Biochemist: How does the starting antibody Fv sit on this phage head-tail adapter protein?

Target: MDQIFEILKYDKTTVKNDLGQYVASYIPNGSFKGWLDMLGGNETIDQKAITANSTHVIVSPDINAQVTIADHVTYNGQVYEVTFVDNPVNINHHLEIYLKKVV

Starting design: VH: QVQLVQSGAEVKKPGSSVKVSCKASGYTFRPGETSWVRQAPGQGLEYLGYIVPLIDLANYNEKFKGRVTITADKSTSTAYMELSSLRSEDTAVYYCARAVPLSLYYDYKEVWGQGTMVTVSS VL: DVVMTQSPLSLPVTLGQPASISCRSSQSLLYNDGTNALNWFQQRPGQSPRRLIYKASNRLSGVPDRFSGSGSGTDFTLKISRVEAEDVGVYYCMQSLQNPETFGQGTKLEIK

Here is the predicted structure of the unmutated complex.
């Protein structure tokens, strides 16, 4: 069963604080399907630049998902920050979206 | 390092089926895409299809008209390619392959199985 | 299917000299992100194939920098700046824009 992930696009051009300064906000920007998996410790040893701060990965068949680095993704009430979006060898079969869990 | 070990050579009669396995091993492994390619003796490469097991995504070269089925067993890290209704022109070496991202966003390592010779003869 | 046409099909080269292999596709390989879905593979005698280049010009890890890819759209080139004995084998281009992925006929590189 595919999981559905909501995209929260990073924006700093809309929301202002009480001092009138623009601040970071996360604006709903559609959804995409995939499967969330935890990254194993052994998986990151030789791939440290890609997965250094990542805790999870979404494997998605939606190669056109509008998700980029710095966006947030929500699933089941949990928020994740996108750390990297990979189209393996750029052959457009699937995406691997690396995530860091937001606490 | 990831290694792909394929099942041994097979001799088959026309009309039968063959199922080739491709087991991933090594201390660094993540479920990902496995691709299948074949090469008839003395000839070039031909793409068969791929599977991404985590999301149940599989895609096939339509040239084979439903004779090819690619599956995976996630618990054993093994992908399978089954070719049915075998013909003499299916005699070939069958390879599996997968790409593994390395250290930088744009660095990849690709690992290939050793190949499995399938001979179809009466 | 996208047809991939390589030339030459046989390429005898003097050791230490440059080599160039052409690949033409029957339709553009330019993807909507500005990249080209063109790959180069090497198959040494008796060995499994090995991807050298993806996205027309990006080398995979462990591929010597004497290999370079260029081109866009329908016309692509693999160059070897100085051929070494270990470069003997068959070279294939492959498009990965459309299913099924398709290979060129291969170019057999030999030391003369």

Structural biologist: All structures and binding outcomes here are computed, not measured. Numbering runs sequentially along each chain, without an antibody scheme.

The heavy-chain CDR-H2 loop rests on the target's strands, with heavy-chain L54 and I55 covering the patch around target W35 and V59. CDR-H3 reaches target Q47, I50, F84 and D86. The light chain lies along the target loop from V89 to H93, and heavy-chain E33, heavy-chain Y50 and light-chain E101 converge on that histidine.

Biochemist: What does heavy-chain P31I, in CDR-H1, do in the first round?

Structural biologist: It is predicted to strengthen binding greatly. The proline only grazes target D37, whereas isoleucine settles against target V57 and V59, probably supplying the nonpolar cover those valines lack. Nearby, heavy-chain R30 trades its bonds to target E96 and Y98 for a salt bridge with D37 and a hydrogen bond to the M38 backbone. This becomes the working design, against which the next change is judged.

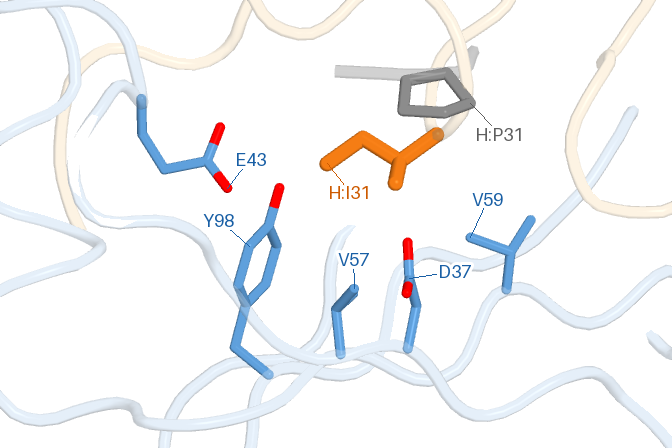
Heavy-chain P31I near target V57 and V59, with the old side chain gray, the new one orange and target residues blue. Each close-up shows one of several predicted models, with close polar atoms joined by dashes; a bond that most other predictions lack is treated as absent in the text.

Biochemist: What about heavy-chain G32Q+I55W?

Structural biologist: The pair is predicted to weaken binding severely. In the working design, the glycine lies close to target H94 and E96, and the isoleucine rests on target V59 and P61. The variant cannot be placed reliably, so crowding by the larger side chains is only a guess.

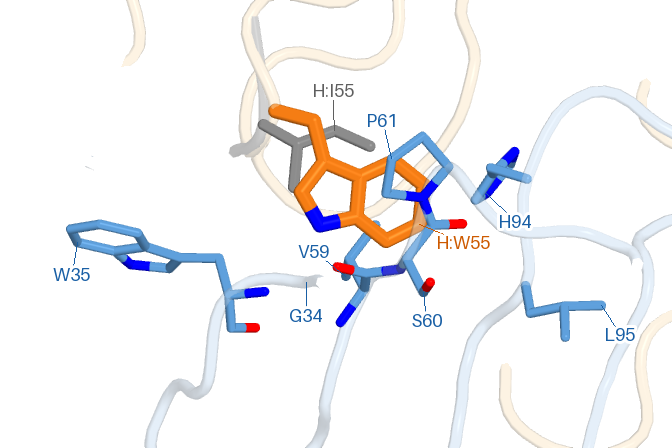
Heavy-chain I55W, overlaid on the earlier design's pose, near target W35, V59 and P61.

Biochemist: And heavy-chain Y50T, in CDR-H2?

Structural biologist: Binding is predicted to weaken sharply. The tyrosine ring lies against target H93, which a short threonine would probably struggle to reach. No dependable pose emerges to confirm that.

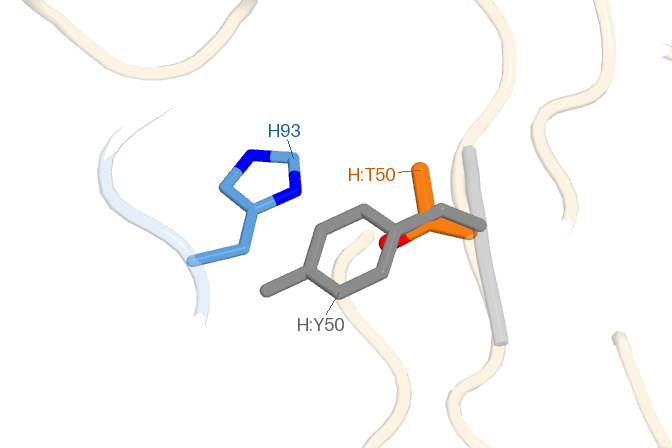
Heavy-chain Y50T beside target H93.

Biochemist: How does heavy-chain P101R fare in CDR-H3?

Structural biologist: Predicted binding stays about level. Proline touches target I50 and D86, and its backbone hydrogen-bonds to target Q47. Arginine gives up that bond but reaches target F84 and forms a salt bridge with D86. The gains and loss may cancel, and the working design keeps proline.

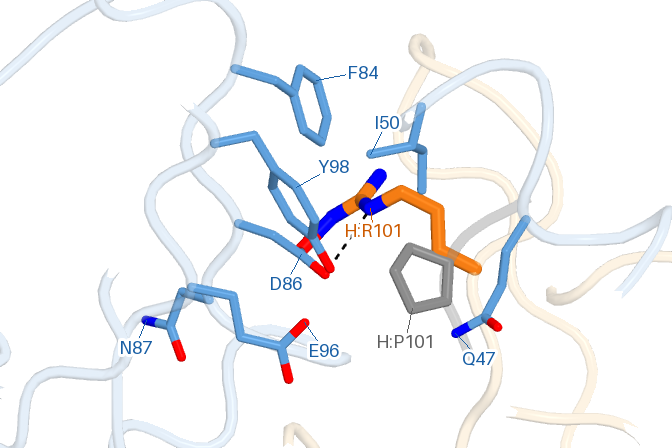
Heavy-chain P101R among target Q47, I50, F84 and D86.

Biochemist: What happens with heavy-chain T28S+E33L?

Structural biologist: Together they are predicted to weaken binding greatly. Beforehand, the threonine hydrogen-bonds to target E43 and the glutamate to target H93. A leucine side chain cannot make the latter bond, but the variant's placement is uncertain and neither change can be singled out.

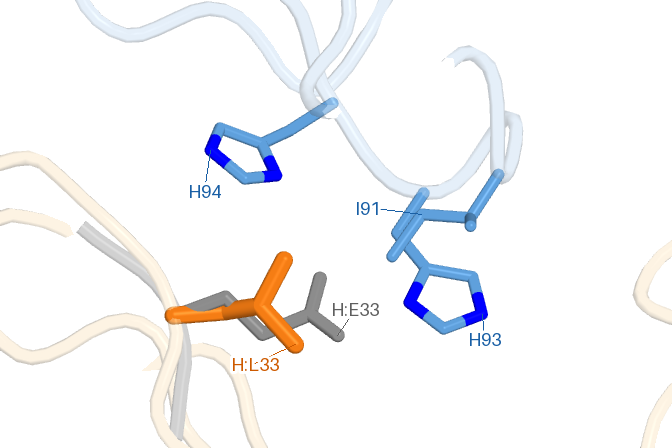
Heavy-chain E33L near target I91, H93 and H94.

Biochemist: And heavy-chain T28I?

Structural biologist: That is predicted to strengthen binding, and it enters the working design. Threonine's hydrogen bond to target E43 gives way to backbone bonds with target E43 and Q47, while isoleucine nestles against both and T44. Heavy-chain R30 also gains a salt bridge with target E43. Even polar residues offer carbon surfaces, which may be why isoleucine suits this loop.

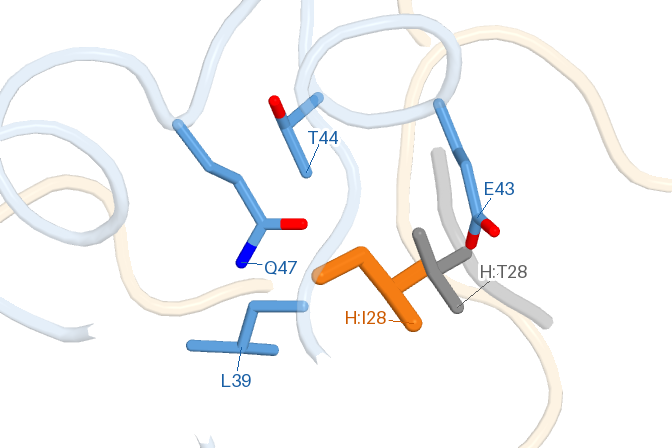
Heavy-chain T28I beside target E43, T44 and Q47.

Biochemist: What does heavy-chain G32H+L54Y give?

Structural biologist: It is predicted to weaken binding substantially. Histidine hydrogen-bonds to target E96, which glycine only brushes. Tyrosine keeps leucine's contacts with target W35, D37 and V59 and bonds to the L36 backbone. Elsewhere, hydrogen bonds to target D46 and Q47 disappear. Perhaps the added bulk shifts the binder, since the local contacts alone don't explain the drop.

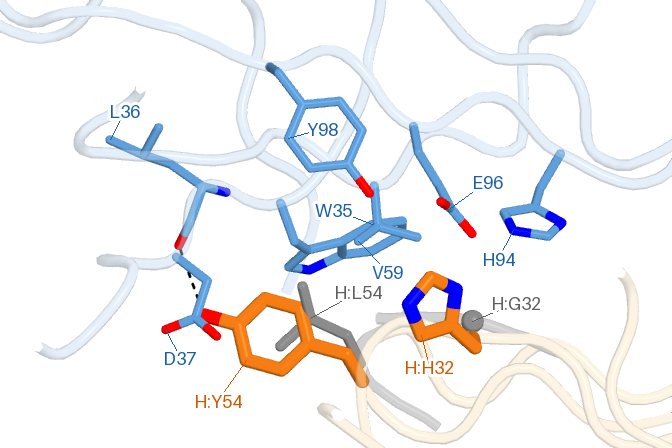
Heavy-chain G32H+L54Y near target W35, L36, D37 and E96.

Biochemist: Suppose we shorten the acid, with heavy-chain E33D?

Structural biologist: Binding is predicted to be essentially unchanged. Like glutamate, aspartate hydrogen-bonds to target H93, and it also touches target H94. Either length seems able to present a carboxylate to the histidine. The working design retains glutamate.

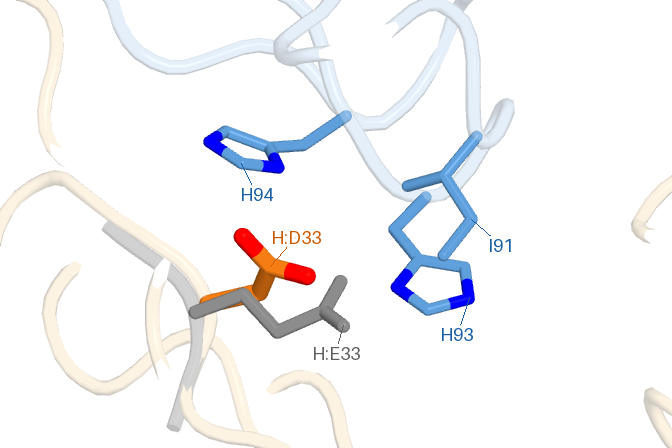
Heavy-chain E33D beside target H93 and H94.

Biochemist: What about heavy-chain S103W+L104M, in CDR-H3?

Structural biologist: This pair is predicted to weaken binding. Despite its size, tryptophan only skims target I50 and F84, much as serine does. Leucine contacts target I50, N53 and F84, but methionine keeps only F84. Hydrogen bonds to target D46 and Q47 also go, suggesting a looser fit overall.

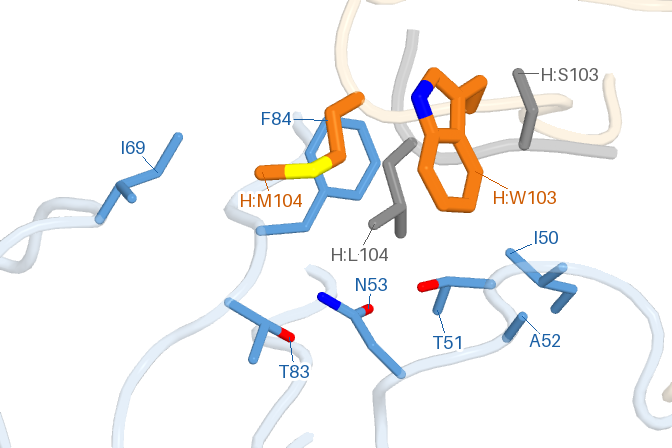
Heavy-chain S103W+L104M near target I50, N53 and F84.

Biochemist: How does heavy-chain Y50S compare with the working design?

Structural biologist: It is predicted to weaken binding. Serine hardly reaches target H93, where the tyrosine ring rests. Heavy-chain N59 picks up a contact with that histidine, but apparently cannot stand in for an aromatic ring.

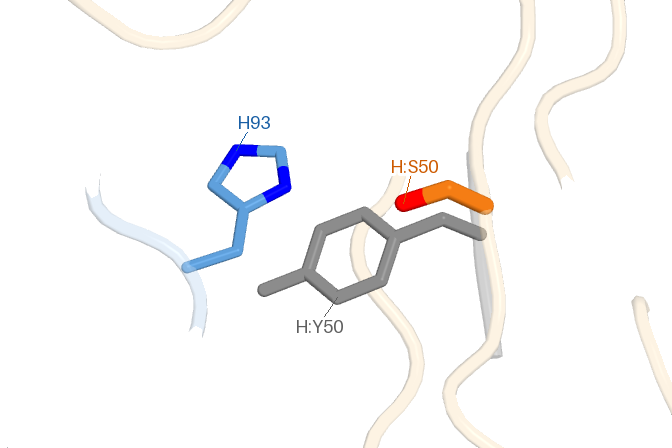
Heavy-chain Y50S next to target H93.

Biochemist: And heavy-chain Y27R+L54W?

Structural biologist: Here binding is predicted to weaken a great deal. Arginine lies against target N42 and E43 but lacks the tyrosine's backbone bond to E43. Tryptophan meets the same target residues as leucine, W35, D37 and V59, so its bulk buys no new partner. Heavy-chain I28 also loses packing against target E43 and its bond to Q47. Either change could be responsible.

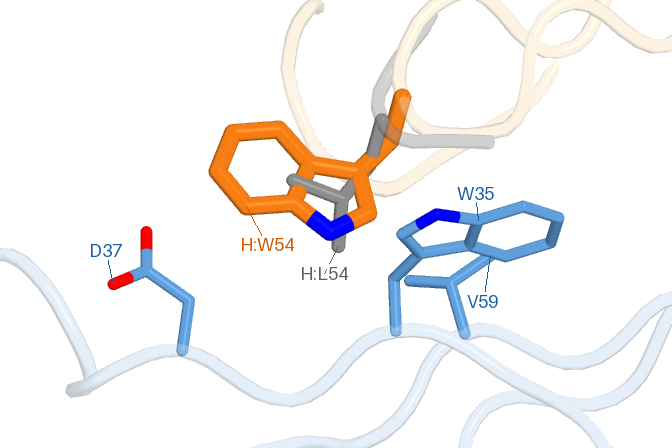
Heavy-chain L54W by target W35, D37 and V59.

Biochemist: What does heavy-chain I28H do?

Structural biologist: The histidine is predicted to weaken binding. It turns toward target L39 and G40 and bonds to the G40 backbone, abandoning isoleucine's contacts with target T44 and Q47. Heavy-chain R30 also loses its links to target M38 and E43. The new bond seems a poor trade.

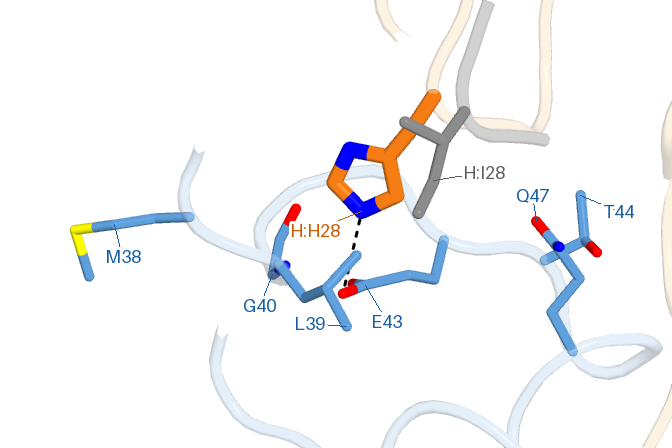
Heavy-chain I28H among target L39, G40, E43 and Q47.

Biochemist: How about heavy-chain V52P+Y108Q?

Structural biologist: They are predicted to weaken binding drastically, and the model offers no trustworthy arrangement. In the working design, the valine touches target H94, while the tyrosine spans target D86, P88 and V89 with both packing and hydrogen bonds. Losing that ring could be costly, as could constraining CDR-H2 with proline.

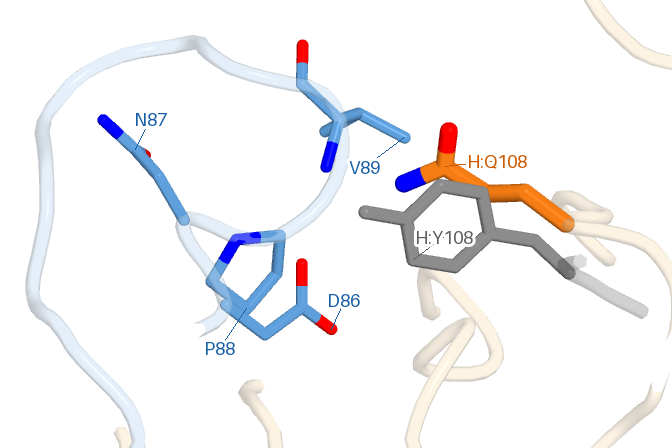
Heavy-chain Y108Q near target D86, P88 and V89.

Biochemist: And heavy-chain V52Y alone?

Structural biologist: Binding is predicted to weaken markedly. Tyrosine keeps valine's contact with target H94, reaches V59 and hydrogen-bonds to E96. However, heavy-chain I31 and I55 both lose contact with target V59. The ring appears to displace well-seated neighbours.

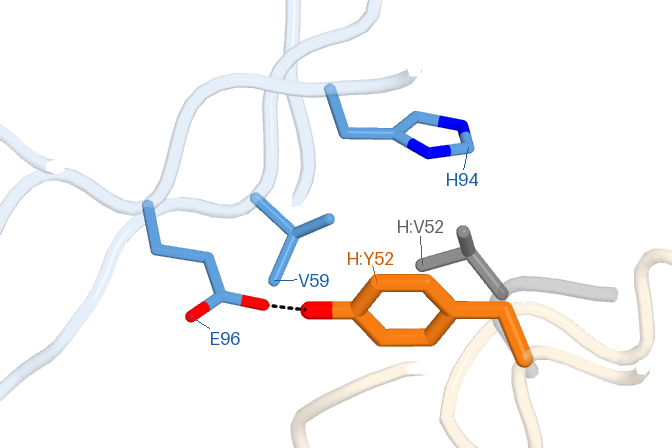
Heavy-chain V52Y among target V59, H94 and E96.

Biochemist: What comes of heavy-chain V100L+P101R?

Structural biologist: The combination is predicted to strengthen binding, and both changes join the working design. Leucine rests on target Q47, as valine does. Arginine exchanges proline's contact with target I50 for F84 and a salt bridge with D86, this time preserving the backbone bond to Q47. Light-chain T35 and Y54 also engage target N90. Arginine alone is neutral in an earlier background, so leucine may help seat it, but no variant isolates leucine's effect.

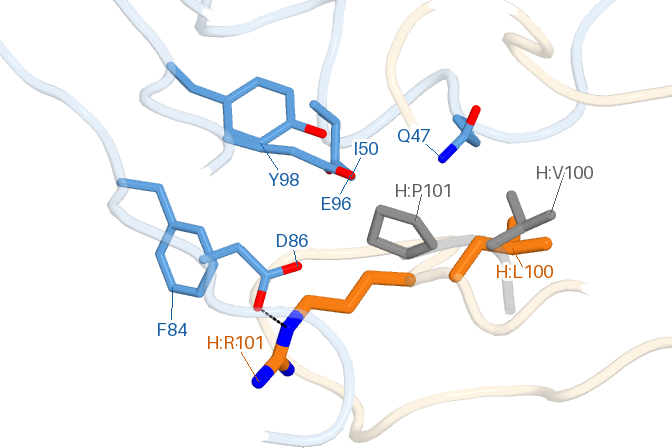
Heavy-chain V100L+P101R near target Q47, F84 and D86.

Biochemist: What about heavy-chain Y27D + light-chain Y54T?

Structural biologist: That round is predicted to weaken binding considerably. Aspartate replaces the heavy-chain ring's packing against target Q47 with a hydrogen bond. In the light-chain framework, threonine still touches target V89 but swaps packing against N90 for a hydrogen bond. Meanwhile, heavy-chain R101 loses its bond to target Q47, and light-chain T35 its bond to target N90. Small polar groups seem unable to replace at least one of these rings.

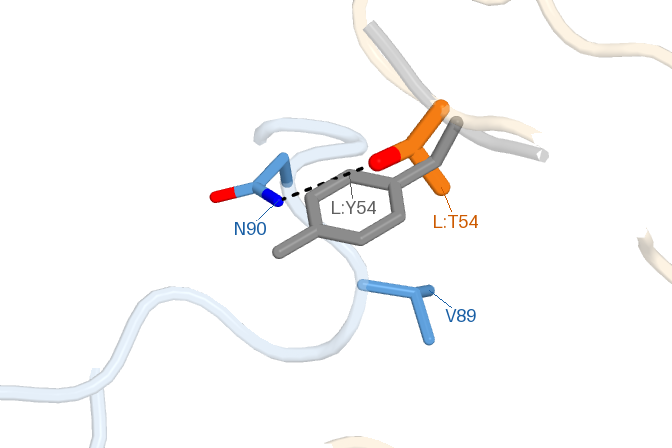
Light-chain Y54T beside target V89 and N90.

Biochemist: And heavy-chain I28T in this background?

Structural biologist: Returning to threonine is predicted to weaken binding. Isoleucine now leans on target I45 and bonds through its backbone to Q47, whereas threonine makes only glancing contact with target N42, E43 and Q47. Heavy-chain R101 loses its bond to target Q47 too. Isoleucine stays.

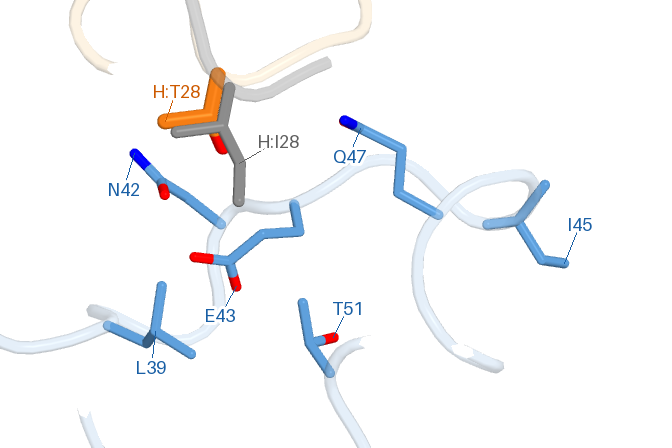
Heavy-chain I28T near target E43, I45 and Q47.

Biochemist: Which variant ranks highest overall?

Structural biologist: The one carrying heavy-chain T28I+P31I+V100L+P101R. Its modelled interface is confident, and it is predicted to bind far more strongly than the start.

Final design: VH: QVQLVQSGAEVKKPGSSVKVSCKASGYIFRIGETSWVRQAPGQGLEYLGYIVPLIDLANYNEKFKGRVTITADKSTSTAYMELSSLRSEDTAVYYCARALRLSLYYDYKEVWGQGTMVTVSS VL: DVVMTQSPLSLPVTLGQPASISCRSSQSLLYNDGTNALNWFQQRPGQSPRRLIYKASNRLSGVPDRFSGSGSGTDFTLKISRVEAEDVGVYYCMQSLQNPETFGQGTKLEIK

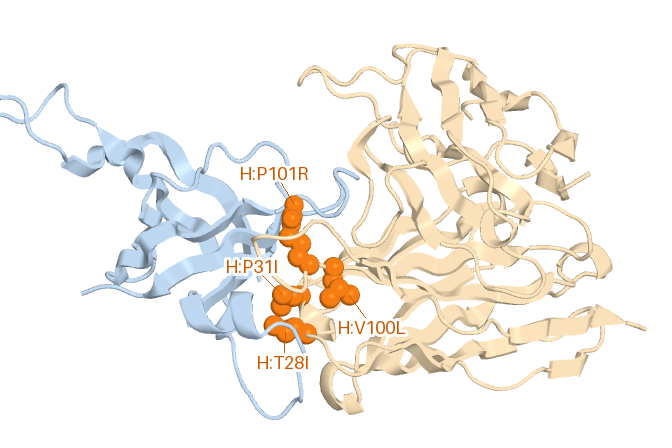
The whole final complex, with the target pale blue, the binder pale orange and side chains that differ from the start as orange spheres.

Biochemist: So what does this target want from a binder?

Structural biologist: The predictions favor branched, nonpolar side chains in CDR-H1: heavy-chain I31 over the strand surface around target V59, and heavy-chain I28 along the target loop from E43 to Q47. Single changes support both. At target H93, they favor an aromatic ring at heavy-chain position 50, with either acid acceptable at heavy-chain position 33.

In CDR-H3, they favor heavy-chain L100 and R101 together, pairing a positive charge with target D86 while keeping the backbone bond to Q47. Heavy-chain Y27, L104 and Y108 and light-chain Y54 also look worth retaining, though that evidence comes from paired changes.

They disfavor a large ring at heavy-chain position 52, and every pair that enlarges heavy-chain G32, L54 or I55 fares poorly. Above all, avoid buying a new hydrogen bond at the cost of existing packing: several variants make that trade and are predicted to bind more weakly.